The target was a putative endonuclease from Pseudomonadota: MLGGWVYIMTNRPDGTLYIGVTSDLPRRIWEHREGVIDGFTKRYGLKRLVYVERYDDIATALQREKNLKHWSRAWKVALILKANPHWNDLYEQLM

Starting antibody Fv, numbered sequentially along each chain: VH: EVQLVQSGAEVKKPGASVKVSCKASGYTFTDYSMHWVRQAPGQGLEWIGYIYPEDGVTTYRRKFQGRVTMTADTSTSTVYMELSSLRSEDTAVYYCARLVNEDEGDYFDYWGQGTLVTVSS VL: DVQVTQSPSSLSASVGDRVTITCRSSQSLSTELLKKLLSWYLHKPGKAPQLLIYEASKRASGVPDRFSGSGSGTDFTLTISSLQPEDFATYYCQQTLEGLLTFGQGTKVEIK

In silico complex, binder last:
């Protein structure tokens, strides 16, 4: 079945965080970076992809995204630092 | 004043199910997650999982996945935890607890009085 | 899985004693971030647990000054500067990380 990605965008290391879910990660991140989606990431300039998780099933990804949105900032930062301690922009790795 | 009031003690046989309730008052029920924690005789506190009443989102500790179901009724401000396929080691006092989720960190500020669940043949 | 390891598992003390309980996090994170994720609770038989310390060092409302919390590296400490009769209880640290909450195994404080 169709898979999915949960991702976190930011503007800078330890910056403002946005959590999203998509079935097409390269396309969705490109859209955020280009500012073609009205909303939070465009409003606050969140163009750096700092965290990704892939799931084989989109329903699982949707549930994970909902759970992450309920996390405190400290929990989200800890998740990012465990996988990406230097807050590298992961977008180039999608290409 | 925030209060969490739980249902009364239960005695069950192995293989049965139990459903414990936790009625909240004194705050906006849908703004906080509700967690369940248990303590078996001679054991420490063990986190089971939580529910967010606003949207029904749950997270369960892996040990309980498949046996626990948490639900919320926003019309009565009540959370339920159902544990199925009971075993003698599920004998414990079960607590509900409200998590305060601030910008930096989390903690349990209010706890229910506890519900003793006894599983015996 | 995140683990927090408490020591000692039990201790005996007299009223007026200074009591120190430690909790070690298994997470490889900065002390500053670990502090935000750590809290301490008191639990007496027949009663609900009670919050003592949150964010490693902040006292909850109504908690006496004799309770204090601190941390260094991955080690965190709860100190009772002068033990009182009402302080006989089991104490738990708790750490939250990645949507999981983990309690230490507990430290039972008994009167000598």
């Amino acid at each position: 079945m169709l898979g999915g990605w949960v991702y976190i965008m930011t503007n800078r290391p330890d910056g403002t965080l946005y959590i999203g879910v998509t079935s097409d990660l390269p396309r969705r991140i490109w859209e955020h970076r280009e500012g073609v989606i009205d909303g939070f990431t465009k409003r606050y300039g969140l163009k750096r992809l700092v965290y990704v998780e892939r799931y084989d099933d989109i329903a699982t990804a949707l549930q994970r995204e909902k759970n992450l949105k309920h996390w405190s900032r400290a929990w989200k930062v800890a998740l990012i630092l465990k996988a990406n301690p230097h807050w590298n922009d992961l977008y180039e790795q999608l290409m | 004043e925030v209060q969490l009031v739980q249902s009364g003690a239960e005695v069950k046989k192995p293989g049965a199910s139990v459903k414990v309730s936790c009625k909240a008052s004194g705050y906006t029920f849908t703004d906080y997650s509700m967690h369940w924690v248990r303590q078996a005789p001679g054991q420490g506190l063990e986190w089971i999982g939580y529910i967010y009443p606003e949207d029904g989102v749950t997270t369960y500790r892996r040990k309980f996945q498949g046996r626990v179901t948490m639900t919320a009724d926003t019309s009565t401000s009540t959370v339920y935890m159902e544990l199925s396929s009971l075993r003698s080691e599920d004998t414990a006092v079960y607590y509900c607890a409200r998590l305060v989720n601030e910008d930096e960190g989390d903690y349990f500020d209010y706890w229910g009085q506890g519900t003793l669940v006894t599983v015996s043949s | 899985d995140v683990q927090v390891t408490q020591s000692p598992s039990s201790l005996s003390a007299s009223v007026g004693d200074r009591v120190t309980i430690t909790c070690r996090s298994s997470q490889s994170l900065s002390t500053e971030l670990l502090k935000k994720l750590l809290s301490w609770y008191l639990h007496k038989p027949g009663k609900a647990p009670q919050l003592l310390i949150y964010e490693a060092s902040k006292r909850a409302s109504g908690v006496p000054d004799r309770f204090s919390g601190s941390g260094s590296g991955t080690d965190f400490t709860l100190t009772i500067s002068s033990l009182q009769p009402e302080d006989f209880a089991t104490y738990y640290c708790q750490q939250t990380l990645e949507g999981l909450l983990t309690f230490g195994q507990g430290t039972k404080v008994e009167i000598k």

All structures and binding effects were computed rather than measured, and may be mistaken.

The first variant combined heavy-chain Y50K with light-chain K36V, and predicted binding was reduced relative to the starting design, which remained the reference. Heavy-chain Y50 had only grazed target N67, as light-chain K36 had grazed target A74. The variant could not be placed reliably on the target, and these marginal contacts did not reveal which substitution was responsible.

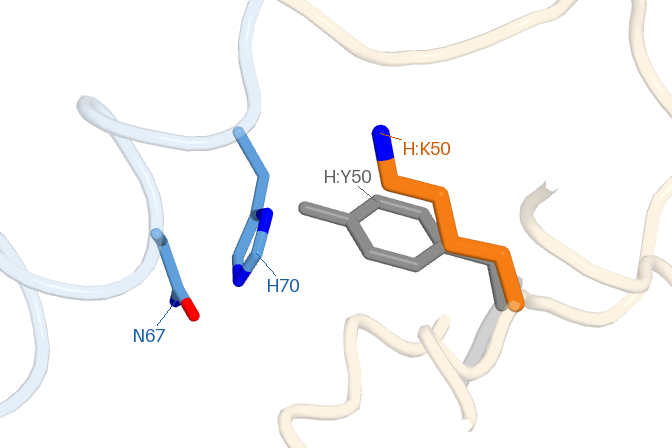
Heavy-chain Y50K with target N67 and H70, showing the old side chain in gray, the new one in orange and target residues in blue. The close-ups each come from a single predicted structure, whose polar contacts are dashed; the discussion ignores those that don't recur across predictions.

Light-chain E98W left predicted binding essentially unchanged. The glutamate had rested against target L79 and K82 and formed a salt bridge with the lysine. Tryptophan gave up the charge pairing but extended the packing to target W71 and A78. The two effects may have cancelled, and the substitution was not kept.

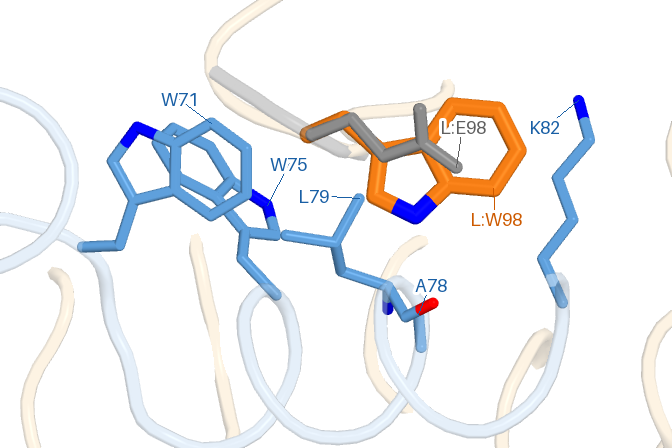
Light-chain E98W with target W71, W75, A78, L79 and K82.

Heavy-chain D55L was inferior by the score and was discarded. The aspartate had formed a hydrogen bond with target H70, which a leucine side chain cannot do despite its similar size. No dependable binding arrangement emerged, suggesting that this polar contact helped to position the antibody.

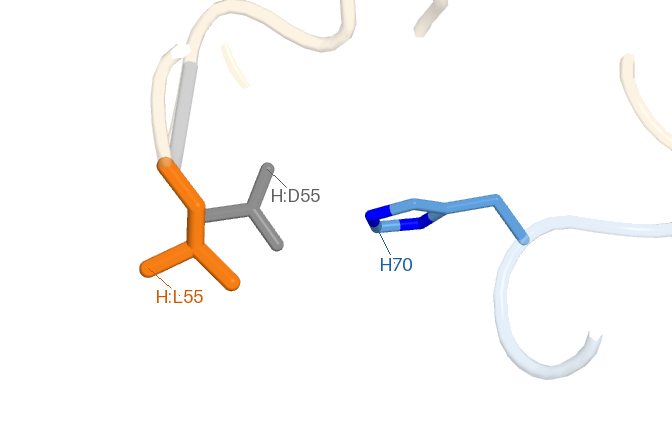
Heavy-chain D55L, superimposed on the reference pose, with target H70.

With heavy-chain E54H, predicted binding was reduced and the reference stood. The glutamate had made only glancing contact with target H70, and the variant's placement was uncertain. Losing a negative charge near a lysine- and arginine-rich stretch of the target may have mattered, but direct contacts did not explain the result.

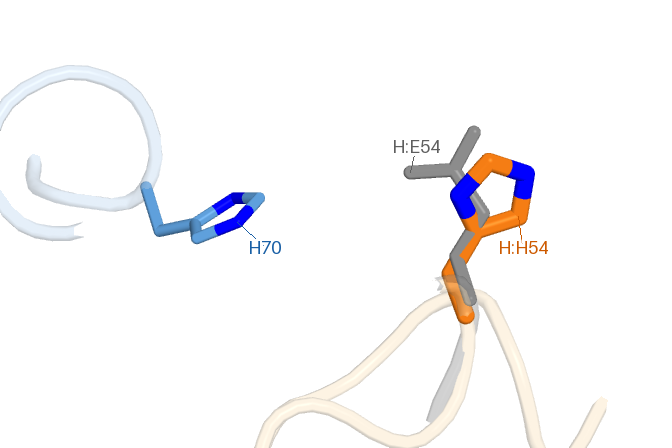
Heavy-chain E54H beside target H70.

The heavy-chain Y52N variant was inferior by the score and was set aside. The tyrosine had lain against target H70, whereas the asparagine variant yielded no reliable model of the complex. A small amide probably could not replace the broad surface that an aromatic ring offers to histidine.

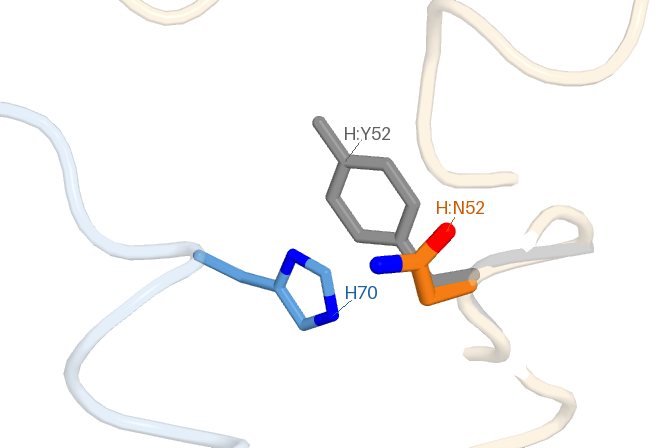
Heavy-chain Y52N, overlaid on the reference pose, with target H70.

After light-chain L97Y, predicted binding was about the same. The leucine's nonpolar contact with target A78 gave way to a hydrogen bond from tyrosine to target K82. This appeared to be an even exchange, and leucine was retained.

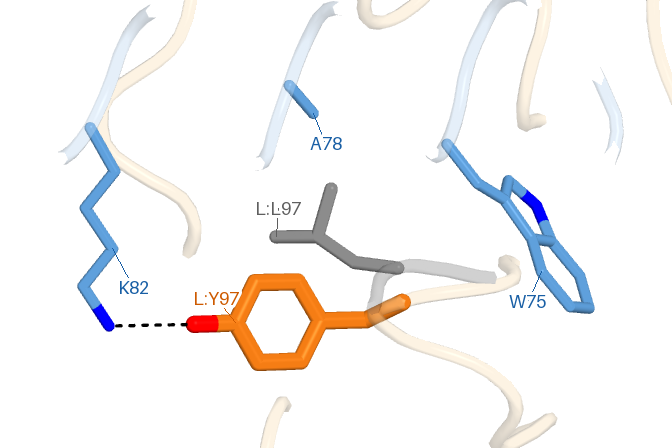
Light-chain L97Y with target W75, A78 and K82.

Heavy-chain G105E improved predicted binding and became the reference. Glycine had brushed target S72 and A74, and glutamate merely brushed S72, so its own contacts did not account for the gain. Elsewhere, heavy-chain Y50 acquired a hydrogen bond to target N67 and light-chain K36 settled against target A74, while heavy-chain V57 lost its packing with target H70. The benefit may have come indirectly, through loop conformation or added negative charge.

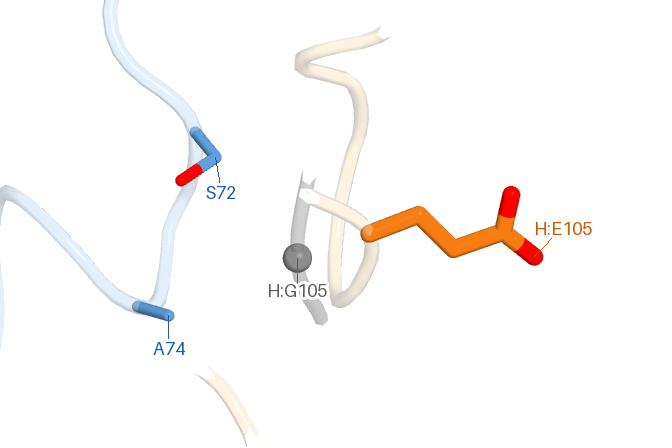
Heavy-chain G105E with target S72 and A74.

On this background, heavy-chain D106W reduced predicted binding and was not adopted. Aspartate had hydrogen-bonded to target S72 and W75 and packed against the latter. Tryptophan covered target S72, A74 and W75 but lost the hydrogen bond to W75. Although packing around target H70 increased, the bond from heavy-chain Y50 to target N67 disappeared, as did packing by light-chain L29 and K36 against target A78 and A74, respectively. The bulky ring may have shifted the surrounding interface.

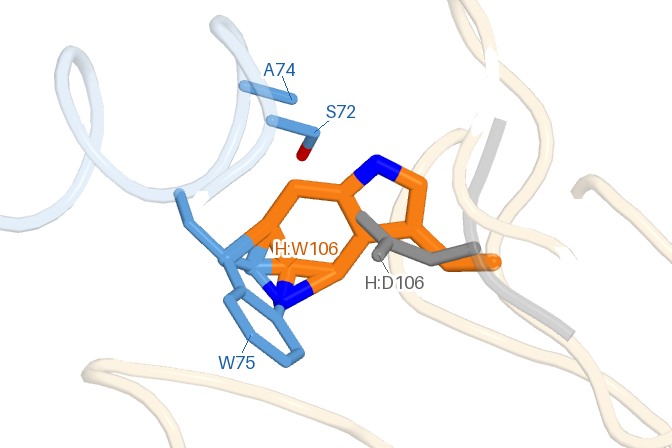
Heavy-chain D106W with target S72, A74 and W75.

Heavy-chain N101D together with light-chain E98W was inferior by the score, and neither was kept. The asparagine had hydrogen-bonded to the backbone and side chain of target S72 and packed against S72 and W75, whereas aspartate only skimmed target H70 and S72. The tryptophan again traded a salt bridge for wider packing, and heavy-chain Y50 and T59 lost their bonds to target N67. Because light-chain E98W had been neutral on the earlier reference, heavy-chain N101D was the likelier cause, perhaps because a carboxylate lacks the amide's hydrogen-bond donor.

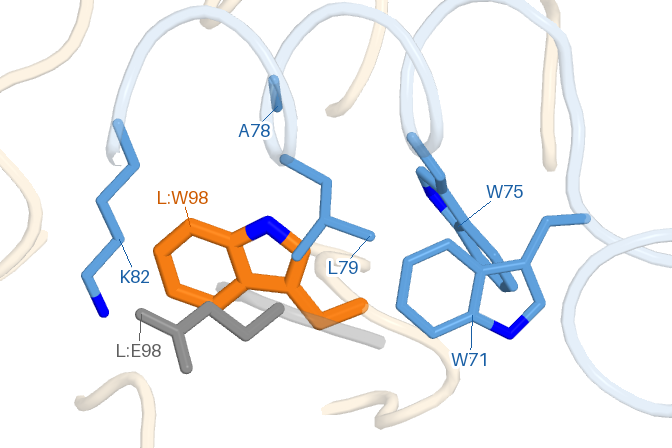
Light-chain E98W among target W71, W75, A78, L79 and K82.

Heavy-chain D55Y greatly reduced predicted binding, leaving the reference in place. It removed the aspartate that bonded to target H70, and the complex could no longer be modelled with confidence. Taken with the leucine result, this suggested a need for a short, acidic side chain that tyrosine's distant hydroxyl could not meet.

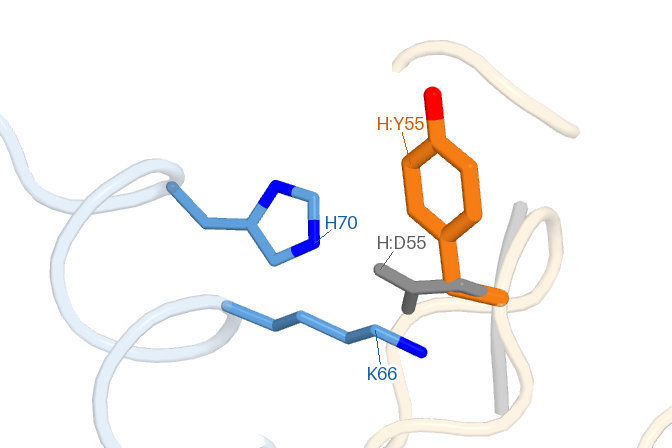
Heavy-chain D55Y, superimposed on the reference pose, with target K66 and H70.

Pairing heavy-chain D106N with light-chain E98M improved predicted binding, and both were carried forward. Asparagine preserved the hydrogen bonds to target S72 and W75 without aspartate's charge. Methionine gave up the salt bridge to target K82 but lay across target W71, A78, L79 and K82, a largely nonpolar patch that may suit its flexible side chain. Light-chain Q27 gained a hydrogen bond to target K82, light-chain L29 moved its packing from target A78 to K82, and light-chain L97 met A78, while light-chain K36 drew away from target A74. Neither substitution was tested alone, so the credit could not be divided.

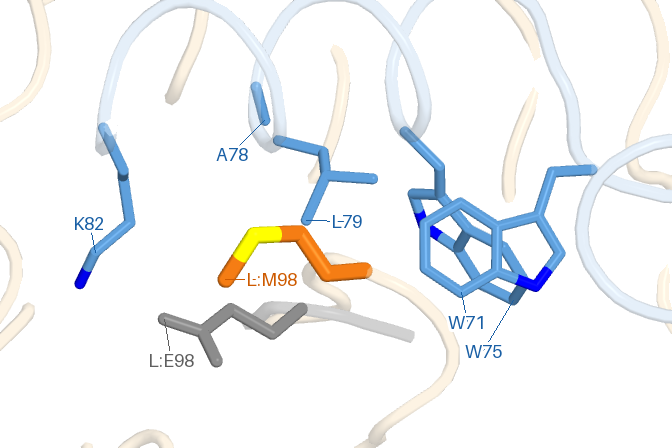
Light-chain E98M with target W71, W75, A78, L79 and K82.

The variant carrying heavy-chain L99Y and light-chain T96S was superior by the score and replaced the reference. Both positions packed against target W75 before and after, and serine retained threonine's hydrogen bond to it. Heavy-chain Y50 gained a hydrogen bond to target W71, while heavy-chain N106 and light-chain L37 ceased packing against target W75. An aromatic ring and a smaller hydroxyl-bearing residue may together have fitted the indole better, although their separate effects were unknown.

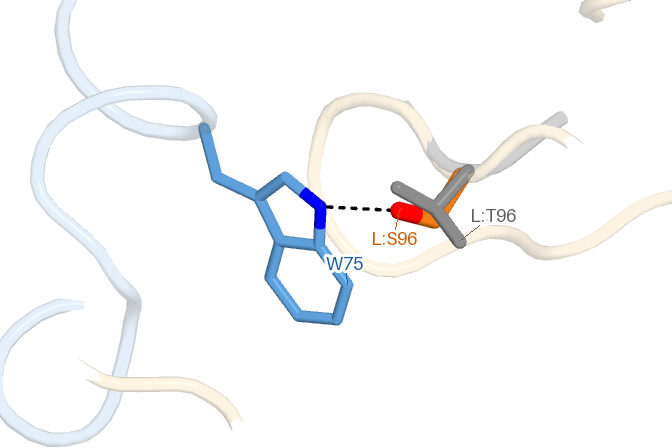
Light-chain T96S beside target W75.

With light-chain Q27E, predicted binding was improved, and the variant became the reference. The glutamine's hydrogen bond to target K82 became a salt bridge, giving that lysine an acidic partner again. Light-chain L37 regained its packing with target W75, whereas heavy-chain N106 lost its hydrogen bonds to target S72 and W75. The new charge pair presumably outweighed those losses.

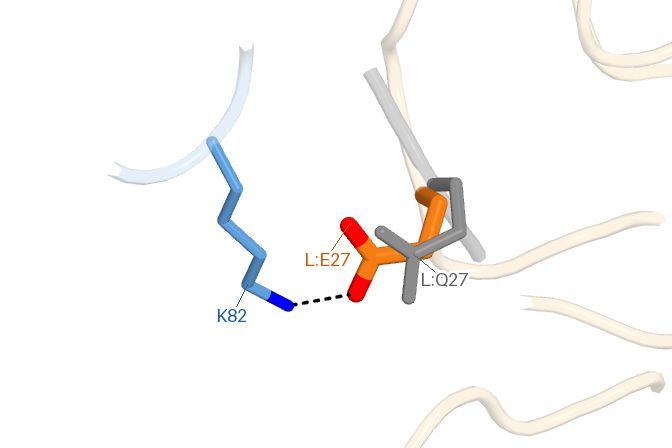
Light-chain Q27E beside target K82.

Light-chain E27P/L101I reduced predicted binding and was dropped. Proline abolished the salt bridge to target K82, and isoleucine scarcely reached target W75, against which leucine had packed. Light-chain L29 and L33 also lost packing with target L81 and A78, respectively. New heavy-chain contacts with target W71, S72 and R73 apparently did not compensate, and either substitution could have contributed to the decline.

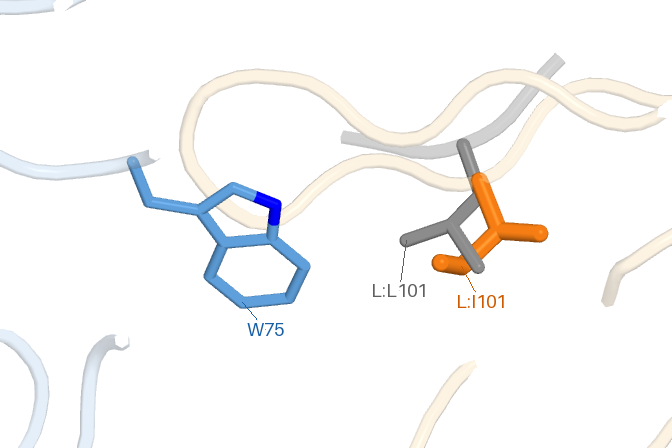
Light-chain L101I beside target W75.

Heavy-chain T59E proved inferior by the score, so threonine stayed. Both residues hydrogen-bonded to target N67. Heavy-chain N106 recovered its bonds to target S72 and W75, but heavy-chain Y50 lost its bond to target W71. The longer, charged side chain may have disturbed that tyrosine, although the contacts gave no clear explanation.

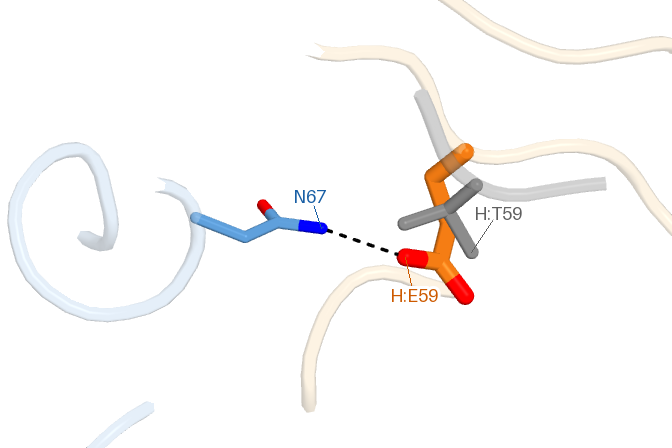
Heavy-chain T59E beside target N67.

For heavy-chain N106L, predicted binding was reduced and the reference was retained. Asparagine had by then only lightly touched target S72 and W75, and leucine packed against both. However, heavy-chain Y50 lost its bond to target W71, and light-chain L29 and L37 lost packing with target L81 and W75, respectively. As with tryptophan here, added hydrophobic bulk seemed to cost contacts elsewhere.

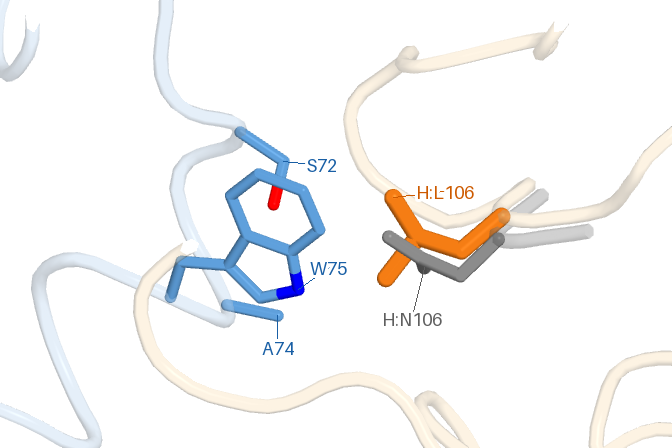
Heavy-chain N106L with target S72, A74 and W75.

The best design overall carried heavy-chain L99Y/G105E/D106N and light-chain Q27E/T96S/E98M. It was far superior to the starting design by the score, and its interface was predicted with confidence.

Final sequence: VH: EVQLVQSGAEVKKPGASVKVSCKASGYTFTDYSMHWVRQAPGQGLEWIGYIYPEDGVTTYRRKFQGRVTMTADTSTSTVYMELSSLRSEDTAVYYCARYVNEDEENYFDYWGQGTLVTVSS VL: DVQVTQSPSSLSASVGDRVTITCRSSESLSTELLKKLLSWYLHKPGKAPQLLIYEASKRASGVPDRFSGSGSGTDFTLTISSLQPEDFATYYCQQSLMGLLTFGQGTKVEIK

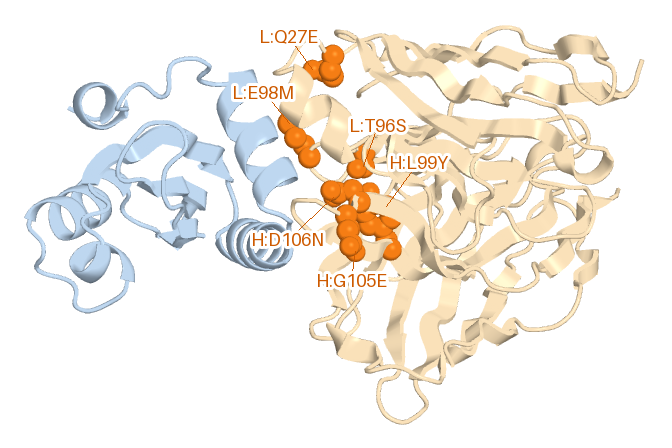
The whole final complex, with the target in pale blue, the antibody in pale orange and side chains that differ from the start as orange spheres.

The predictions favored a binder that surrounded target W75 with aromatic and aliphatic side chains (heavy-chain Y99, light-chain L37 and L101) and offered it a hydrogen bond from a small residue, light-chain S96. Along the same helix, they favored nonpolar light-chain L29, L33, L97 and M98 over the target surface from A74 to K82, with acidic light-chain E27 pairing with that lysine. The more polar part of the site preferred aromatic Y52 and short, acidic D55 of the heavy chain at target H70, hydroxyl-bearing heavy-chain Y50 and T59 at target N67, and the amide of heavy-chain N101 at target S72. Glutamate was also preferred at heavy-chain positions 54 and 105, despite little direct contact.

In the heavy chain, the predictions argued against removing the ring at position 52, placing hydrophobic or bulky residues at 55 or 106, and introducing a carboxylate at 59 or, less certainly, 101. In the light chain, they disfavored losing the E27 salt bridge together with the L101 packing. Broader packing by a single side chain was not enough for a predicted gain when it came at the expense of hydrogen bonds and neighboring contacts.